# Tuning a minibinder against a glyoxalase

The target was a glyoxalase from the Terrabacteria group.

Target sequence: MPSDHTEPVSAVPEHLHTVTPRLVVRDGGAAIAFYRDAFGAVEIGERFTGPSGELIHAEVRIGDSVVMLTDEPADGAPAGSPESLDGAVSAIMATYWEAVDLAWERAVAAGAEVVYPLADQFYGERGGRLRDPFGQQWMLSQRVEDVSPEEMNLRAARFFSSPT

Starting binder: GKFPGMSEKDSKEAEELIRKIRKAANKLIGEKGDEEAKKLLEGVERLAKSPKNAEAKKRYIRLVLKELRKRQ

Predicted starting complex, target first:
Amino acid sequence: MPSDHTEPVSAVPEHLHTVTPRLVVRDGGAAIAFYRDAFGAVEIGERFTGPSGELIHAEVRIGDSVVMLTDEPADGAPAGSPESLDGAVSAIMATYWEAVDLAWERAVAAGAEVVYPLADQFYGERGGRLRDPFGQQWMLSQRVEDVSPEEMNLRAARFFSSPT
Amino acid sequence: GKFPGMSEKDSKEAEELIRKIRKAANKLIGEKGDEEAKKLLEGVERLAKSPKNAEAKKRYIRLVLKELRKRQ
Repeated sequence: MPSDHTEPVSAVPEHLHTVTPRLVVRDGGAAIAFYRDAFGAVEIGERFTGPSGELIHAEVRIGDSVVMLTDEPADGAPAGSPESLDGAVSAIMATYWEAVDLAWERAVAAGAEVVYPLADQFYGERGGRLRDPFGQQWMLSQRVEDVSPEEMNLRAARFFSSPT
Repeated sequence: GKFPGMSEKDSKEAEELIRKIRKAANKLIGEKGDEEAKKLLEGVERLAKSPKNAEAKKRYIRLVLKELRKRQ
């Protein structure tokens, strides 16, 4: 019987999509524990760790989506953690929940910090912004109104046209 | 049991609420196979052990009990 190396493989792994975020943090083990507590994350497969215990690669599932994790290398990599970048991020993880108030309070209880409070927005979503203990930012939202593109344009026009 | 970061009275209240949550969730899981009740219970059990953010923990615990009662 030929080895698995002679069989074709799916170019896109079945549990992933074309795009998967890969978060750089300073303590991936602690980050996984936090995402488990905050978002109900479930670890997929085995972690791959280096000789000093540093996390080389891990995957967690949050809802229907996968997030990858890696520890920032000690010698400085081109992609730094938010901690190494004085809290700056260039991406925000946008998430949608069946019950955003429950997801919000769970994440805050687990240790997330509020950046923008949870509120009803003019565009038909209840949402807010959190920063996790590793500096990554998370938008948590729930669509609460089905707003047509035309109504959205009208609301945006009124919102930005208001005096003061 | 005690909850880190809470007063003794707050810990006693939280323990009582968690007991109610366990009872309500286990009934929904057992009678209806309610997967959302299972997730809610797991979240409460995990956060009960966390030393962080006692006020948010109390709010979460109360929201969970409210949701479980609504699902009955």

Every structure and binding outcome here was predicted by computation, and none was measured.

## Round 1: S50Q+N53M

The variant S50Q+N53M brought a large loss of predicted affinity. In the starting binder's loop, S50 had grazed the target's A109, while N53 lay against V108 and A109 and hydrogen-bonded to the V108 backbone. The variant could not be placed reliably on the target. Methionine cannot make that bond, but either mutation could have been responsible.

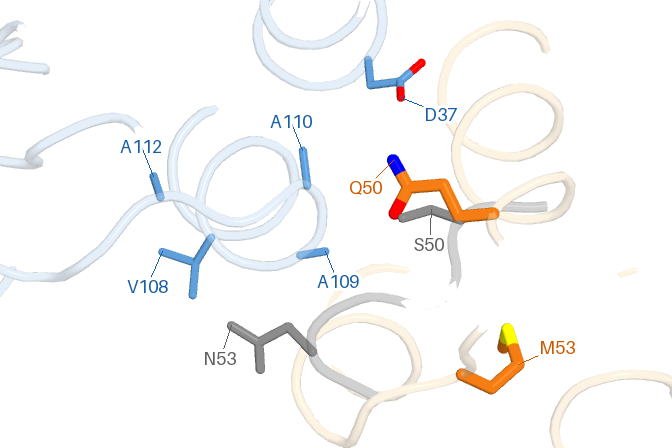
S50Q+N53M is laid onto the earlier pose near target D37, V108, A109, A110 and A112, with old side chains gray, new ones orange and target residues blue. These views use one predicted model apiece and draw its polar contacts as dashes; the text goes by what most predictions agree on, which may be fewer bonds.

## Round 2: K57R

K57R appeared to have no real effect on predicted binding. On the binder's third helix, arginine brushed the target's A109 just as lysine had, and it kept the positive charge. Elsewhere, binder R46 and L47 reached target D37, and binder K52 settled against target G111, without evident benefit. The starting design remained the current lead.

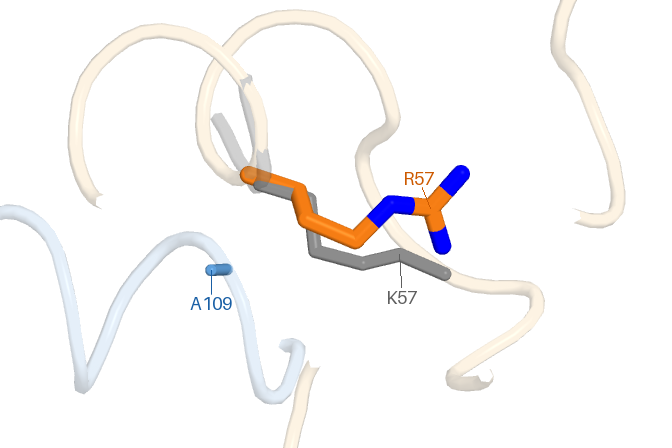
K57R is shown beside the target's A109.

## Round 3: G43N+K52R

With G43N+K52R engineered into the binder, the target was predicted to find it a looser partner. G43, in the second helix, had sat lightly against the target's R106, and K52, in the loop, had skimmed A109, A110 and G111. No dependable pose emerged afterward. Replacing glycine may have crowded R106, though the two mutations could not be separated.

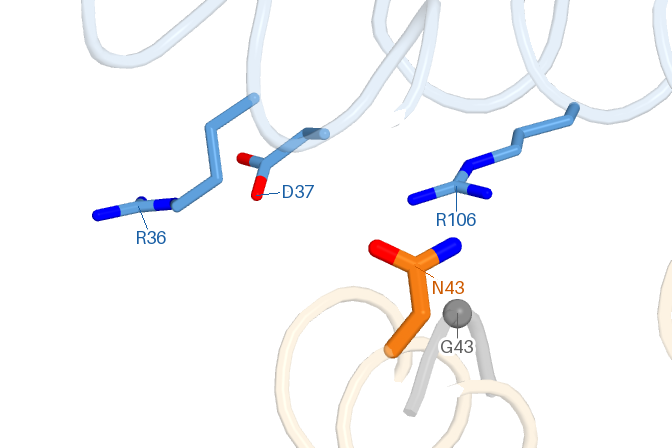
G43N is shown with the target's R36, D37 and R106.

## Round 4: V64F

V64F produced a steep drop in computed affinity. The valine, on the third helix, had only just reached the target's L102, and with phenylalanine the binder's placement became uncertain. A larger hydrophobic group can improve contact with a leucine, but this site may have lacked room for a rigid ring.

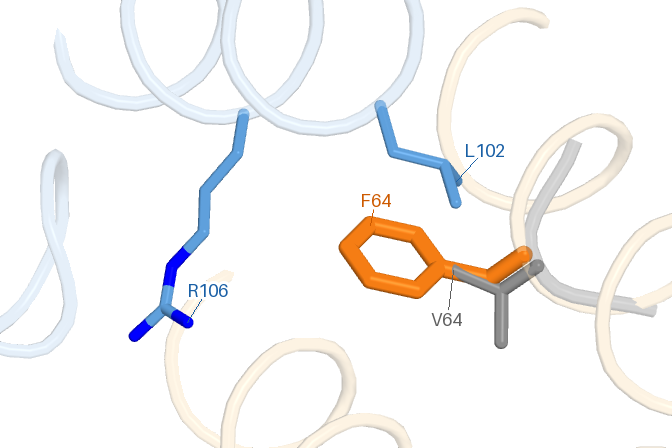
V64F is laid onto the earlier pose near the target's L102 and R106.

## Round 5: K57E

K57E appeared to improve predicted binding greatly, and the variant became the current lead. Glutamate brushed the target's A109 much as lysine had. Nearby, binder K52 came to rest against target G111, and binder N53 gave up its hydrogen bond to the V108 backbone.

These shifts did not explain the gain, since the G111 contact had also appeared with K57R. The effect may have been indirect, perhaps through how the helix and its preceding loop were held.

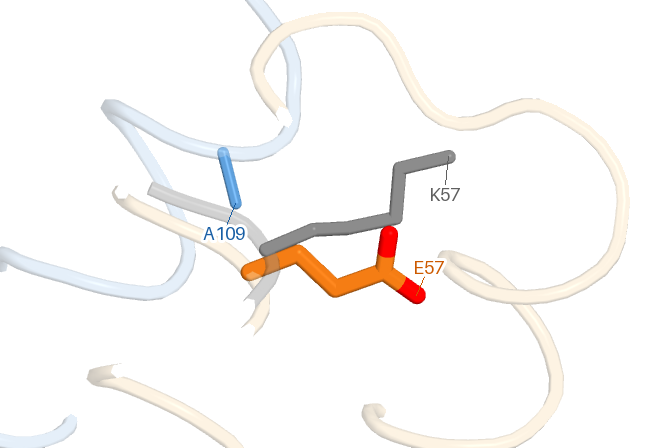
K57E is shown next to the target's A109.

## Round 6: E57D

Once E57D was introduced, the modelled binder was a far looser partner for the target. The light contact with target A109 gave way to a complex with no trustworthy arrangement. Negative charge alone was evidently insufficient. Aspartate is shorter than glutamate and less suited to a helix, and either difference might have mattered.

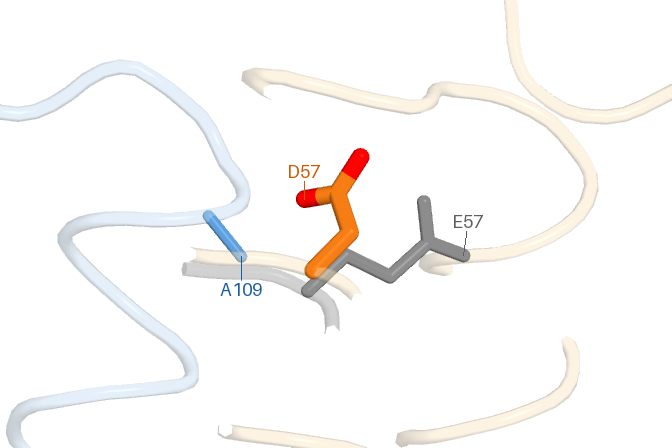
E57D is laid onto the earlier pose beside the target's A109.

## Round 7: K39L+N53Q

The variant K39L+N53Q suffered a large loss of predicted affinity. Position 39, in the second helix, made no lasting target contact with either side chain. In the current lead, N53 nestled against the target's V108 and A109, and its backbone hydrogen-bonded to that of A109. Glutamine only skimmed those residues, and the bond disappeared. That cast suspicion on N53Q, although this round did not isolate it.

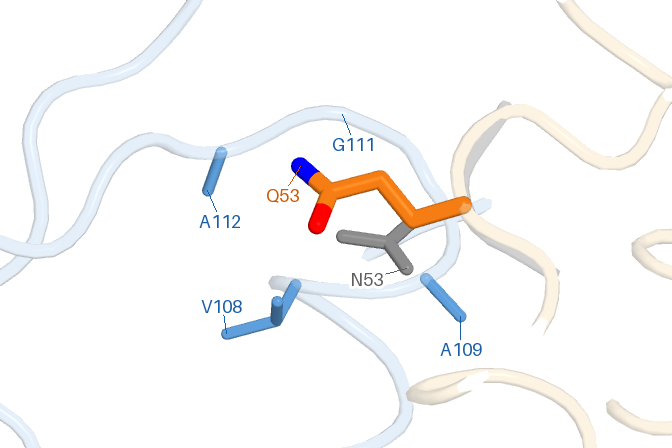
N53Q is shown with the target's V108, A109, G111 and A112.

## Round 8: R46E

R46E appeared to impair binding in the model. R46, on the second helix, had leaned on the target's R36 and formed a salt bridge with D37, despite the nearby positive charges of R36 and R106. Glutamate reversed the arrangement, bridging to R36 but bringing a like charge close to D37. This patch carried both charges, so the swap apparently traded one repulsion for another while giving up the close fit against R36.

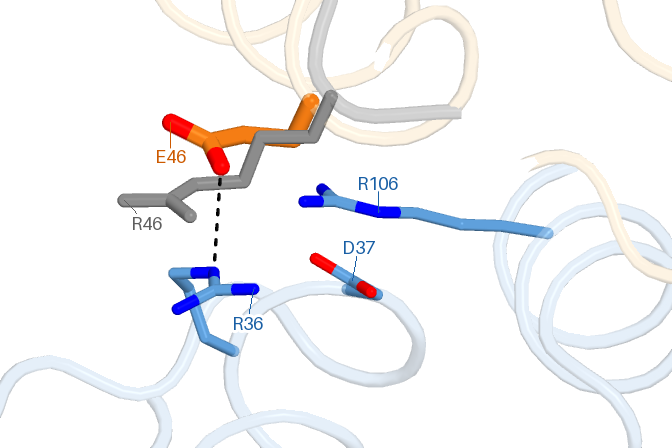
R46E is shown among the target's R36, D37 and R106.

## Round 9: I61L

With I61L built in, the target was expected to find the binder a tighter partner, and this became the current lead, carrying K57E+I61L. Neither side chain at this third-helix position touched the target consistently, and binder L47 actually lost its contact with target R106. The contacts therefore offered no explanation. Leucine generally suits helices better than isoleucine does, so the benefit may have arisen within the binder.

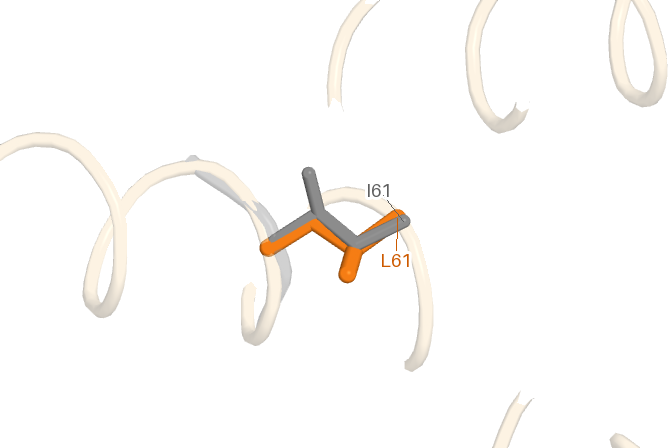
I61L is shown with no target residue close enough to be drawn.

## Round 10: K52M

K52M led to a loss of predicted affinity. Like lysine, methionine lay along the target's A110 and G111 and kept the loop's backbone hydrogen bond to A109. With the contacts unchanged, the cause was unclear, though a charged tip may have suited this loop position better than a hydrophobic one.

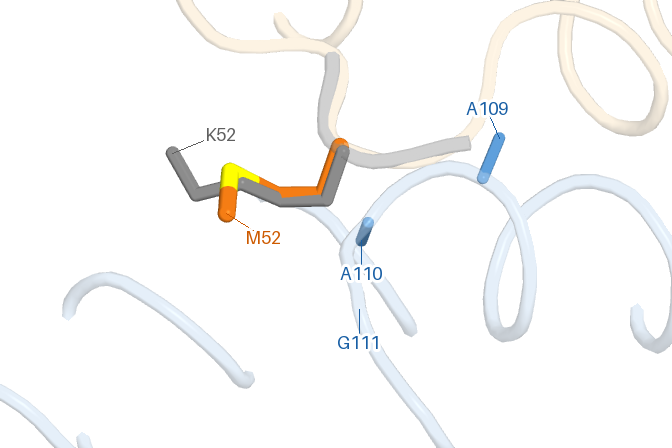
K52M is shown against the target's A109, A110 and G111.

## Round 11: A56N

A56N appeared to impair modelled binding severely. The alanine, on the third helix, had fitted against the target's V108 and A109, and the asparagine variant found no convincing pose. A methyl group suits such a close, nonpolar contact. Asparagine probably added both unwelcome bulk and a polar group that was costly to bury.

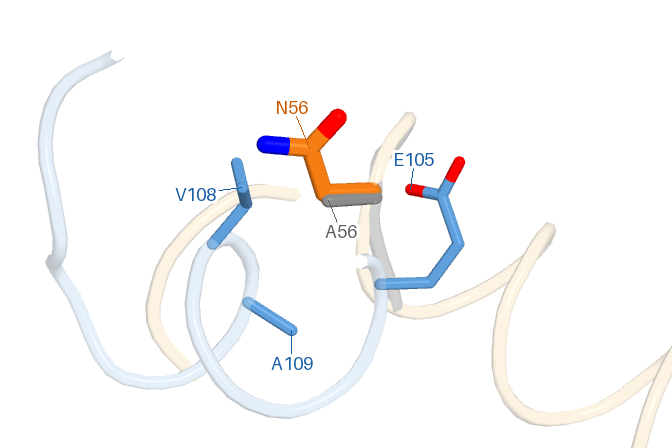
A56N is laid onto the earlier pose near the target's E105, V108 and A109.

## Round 12: R59Q

When R59Q was engineered in, the target was predicted to find the binder a much looser partner. R59, on the third helix, had both rested against the target's E105 and formed a salt bridge with it. Glutamine preserved the contact but, being neutral, lost the bridge. The charge pairing thus seemed to be the valuable part.

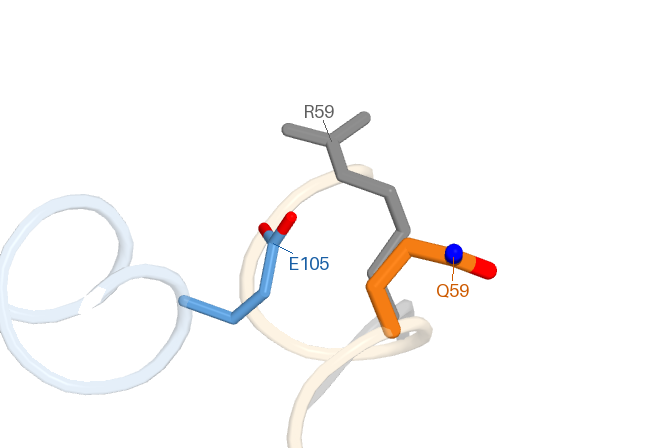
R59Q is shown facing the target's E105.

## Round 13: K52M+E57S

The variant K52M+E57S showed a sharp fall in computed affinity. K52 had held the loop against the target's A109, A110 and G111, and E57 had grazed A109, but the double mutant could not be positioned with any certainty. K52M alone had cost less and kept its pose. That suggested serine added to the damage, perhaps because it, like aspartate, is short and supports helices poorly.

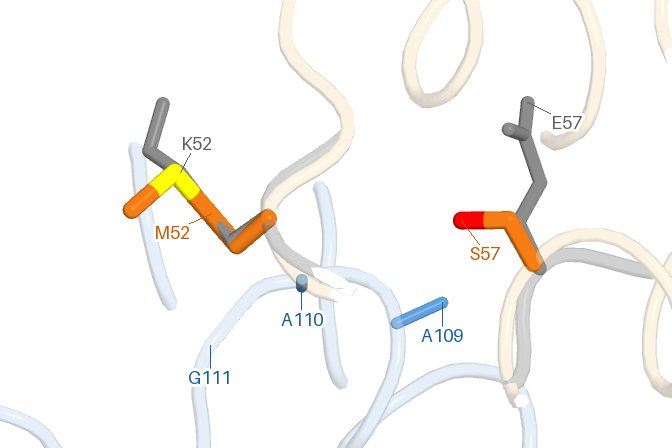
K52M+E57S is shown with the target's A109, A110 and G111.

## Round 14: L47K

L47K appeared to weaken predicted binding drastically. From the second helix, leucine had covered the target's A109 and A110, and with lysine the binding arrangement was no longer well defined. Those alanines offered a nonpolar surface and nothing to balance a charge. Lysine would also have brought a positive group near the target's R106.

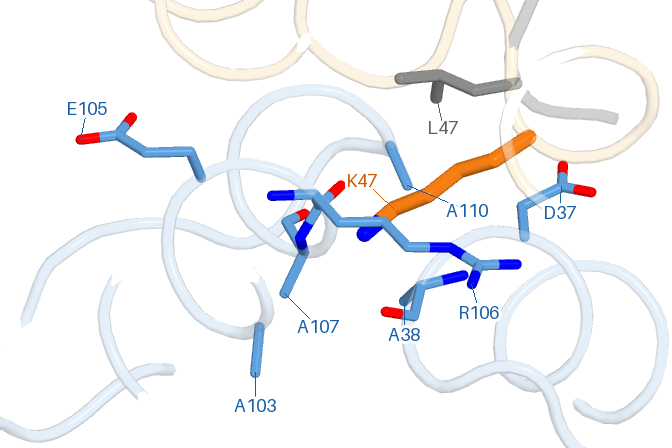
L47K is laid onto the earlier pose among the target's D37, A38, A103, E105, R106, A107 and A110.

## Round 15: N53Q

Given N53Q alone, the binder was expected to be a far looser partner for the target. Asparagine had sat against target V108, with its backbone bonded to A109, whereas the glutamine variant had no reliable pose. This supported the suspicion from round 7. Although the bond came from the backbone, the shorter side chain may have been needed to let the loop approach closely.

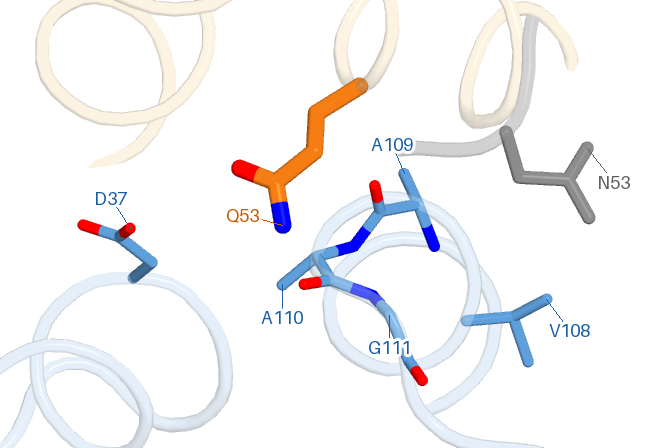
N53Q is laid onto the earlier pose near the target's D37, V108, A109, A110 and G111.

## Round 16: L40W

L40W resulted in lower predicted affinity. In the current lead, this second-helix leucine made only a glancing contact with the target's L102, and tryptophan kept no consistent contact at all. The large ring apparently could not use that surface, so its extra bulk bought nothing.

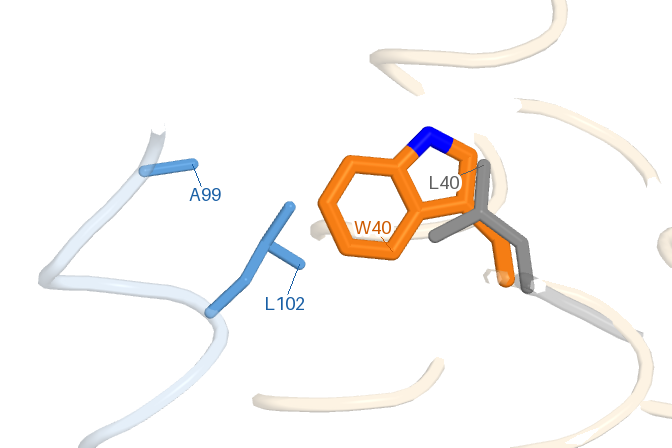
L40W is shown near the target's A99 and L102.

## Round 17: R46D

R46D appeared to leave computed binding about the same. In the current lead, arginine lay against the target's R36 and D37, with its charge uncomfortably near R36. Aspartate merely brushed R36, D37 and R106. Relief from repulsion may have offset the lost contact. Together with R46E, this suggested that a negative charge here offered no advantage.

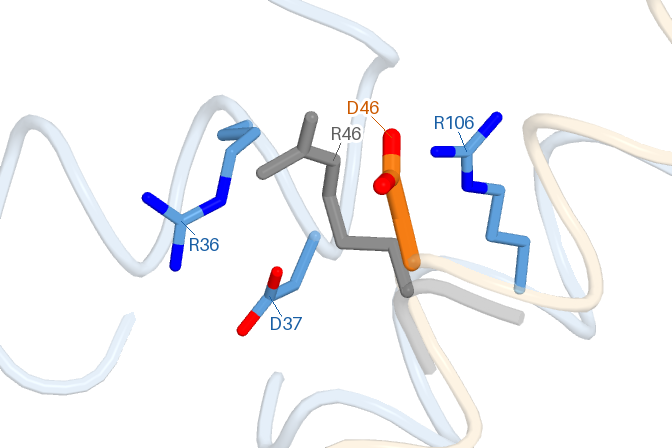
R46D is shown with the target's R36, D37 and R106.

## Round 18: R46I+E57F

With R46I+E57F engineered into the binder, the target was predicted to find it a tighter partner, and the variant became the current lead. Isoleucine kept the contacts with target R36 and D37 without placing a like charge beside either. Phenylalanine pressed against target A109, which glutamate had only grazed, and binder L47 regained its contact with target R106.

Both mutations plausibly improved the fit, but neither was tried alone, so the credit belonged to the pair. The result also showed that position 57 did not have to be acidic.

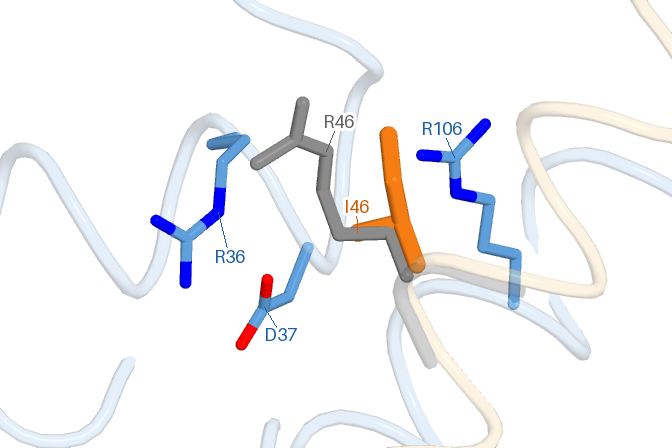
R46I is shown alongside the target's R36, D37 and R106.

## The final design and what the target wants

The best design overall came from round 18 and differed from the start by R46I+K57F+I61L. Its predicted binding was far better than the starting binder's, and its interface was modelled with confidence.

Final binder: GKFPGMSEKDSKEAEELIRKIRKAANKLIGEKGDEEAKKLLEGVEILAKSPKNAEAFKRYLRLVLKELRKRQ

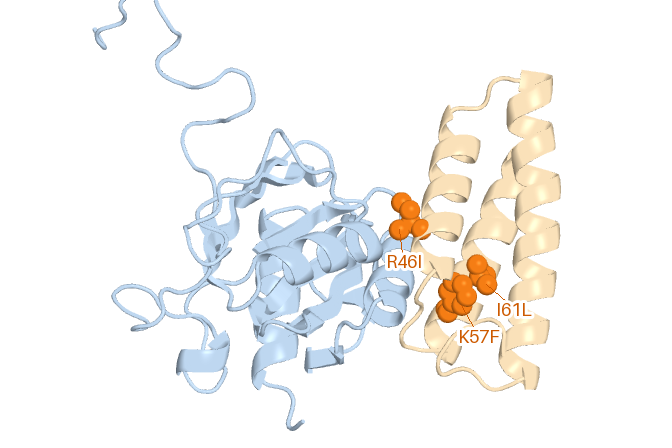
The whole final complex is shown with the target pale blue, the binder pale orange and the side chains that differ from the start as orange spheres.

The predictions favored a close, largely nonpolar fit over the target's V108, A109 and A110, with a hydrophobic leucine at binder position 47 and a small alanine at 56. In the loop, they favored keeping K52 and N53, whose backbones bonded to target A109. Further along that target helix, they favored a positive side chain at binder position 59 to pair with E105. Binder Y60 and L63 covered the target's D101, L102, E105 and R106 between them, but were never varied.

Opposite the mixed charges of target R36 and D37, the favored design had a neutral isoleucine at 46, together with phenylalanine at 57 against A109. Glutamate also served well at 57, and leucine was preferred at 61, away from the interface.

The predictions argued against a charge at 47, a larger polar group at 56, a longer side chain at 53, methionine at 52 and a neutral replacement at 59. They also disfavored glutamate at 46, short polar residues at 57, and bulky rings at 40 or 64 near the target's L102.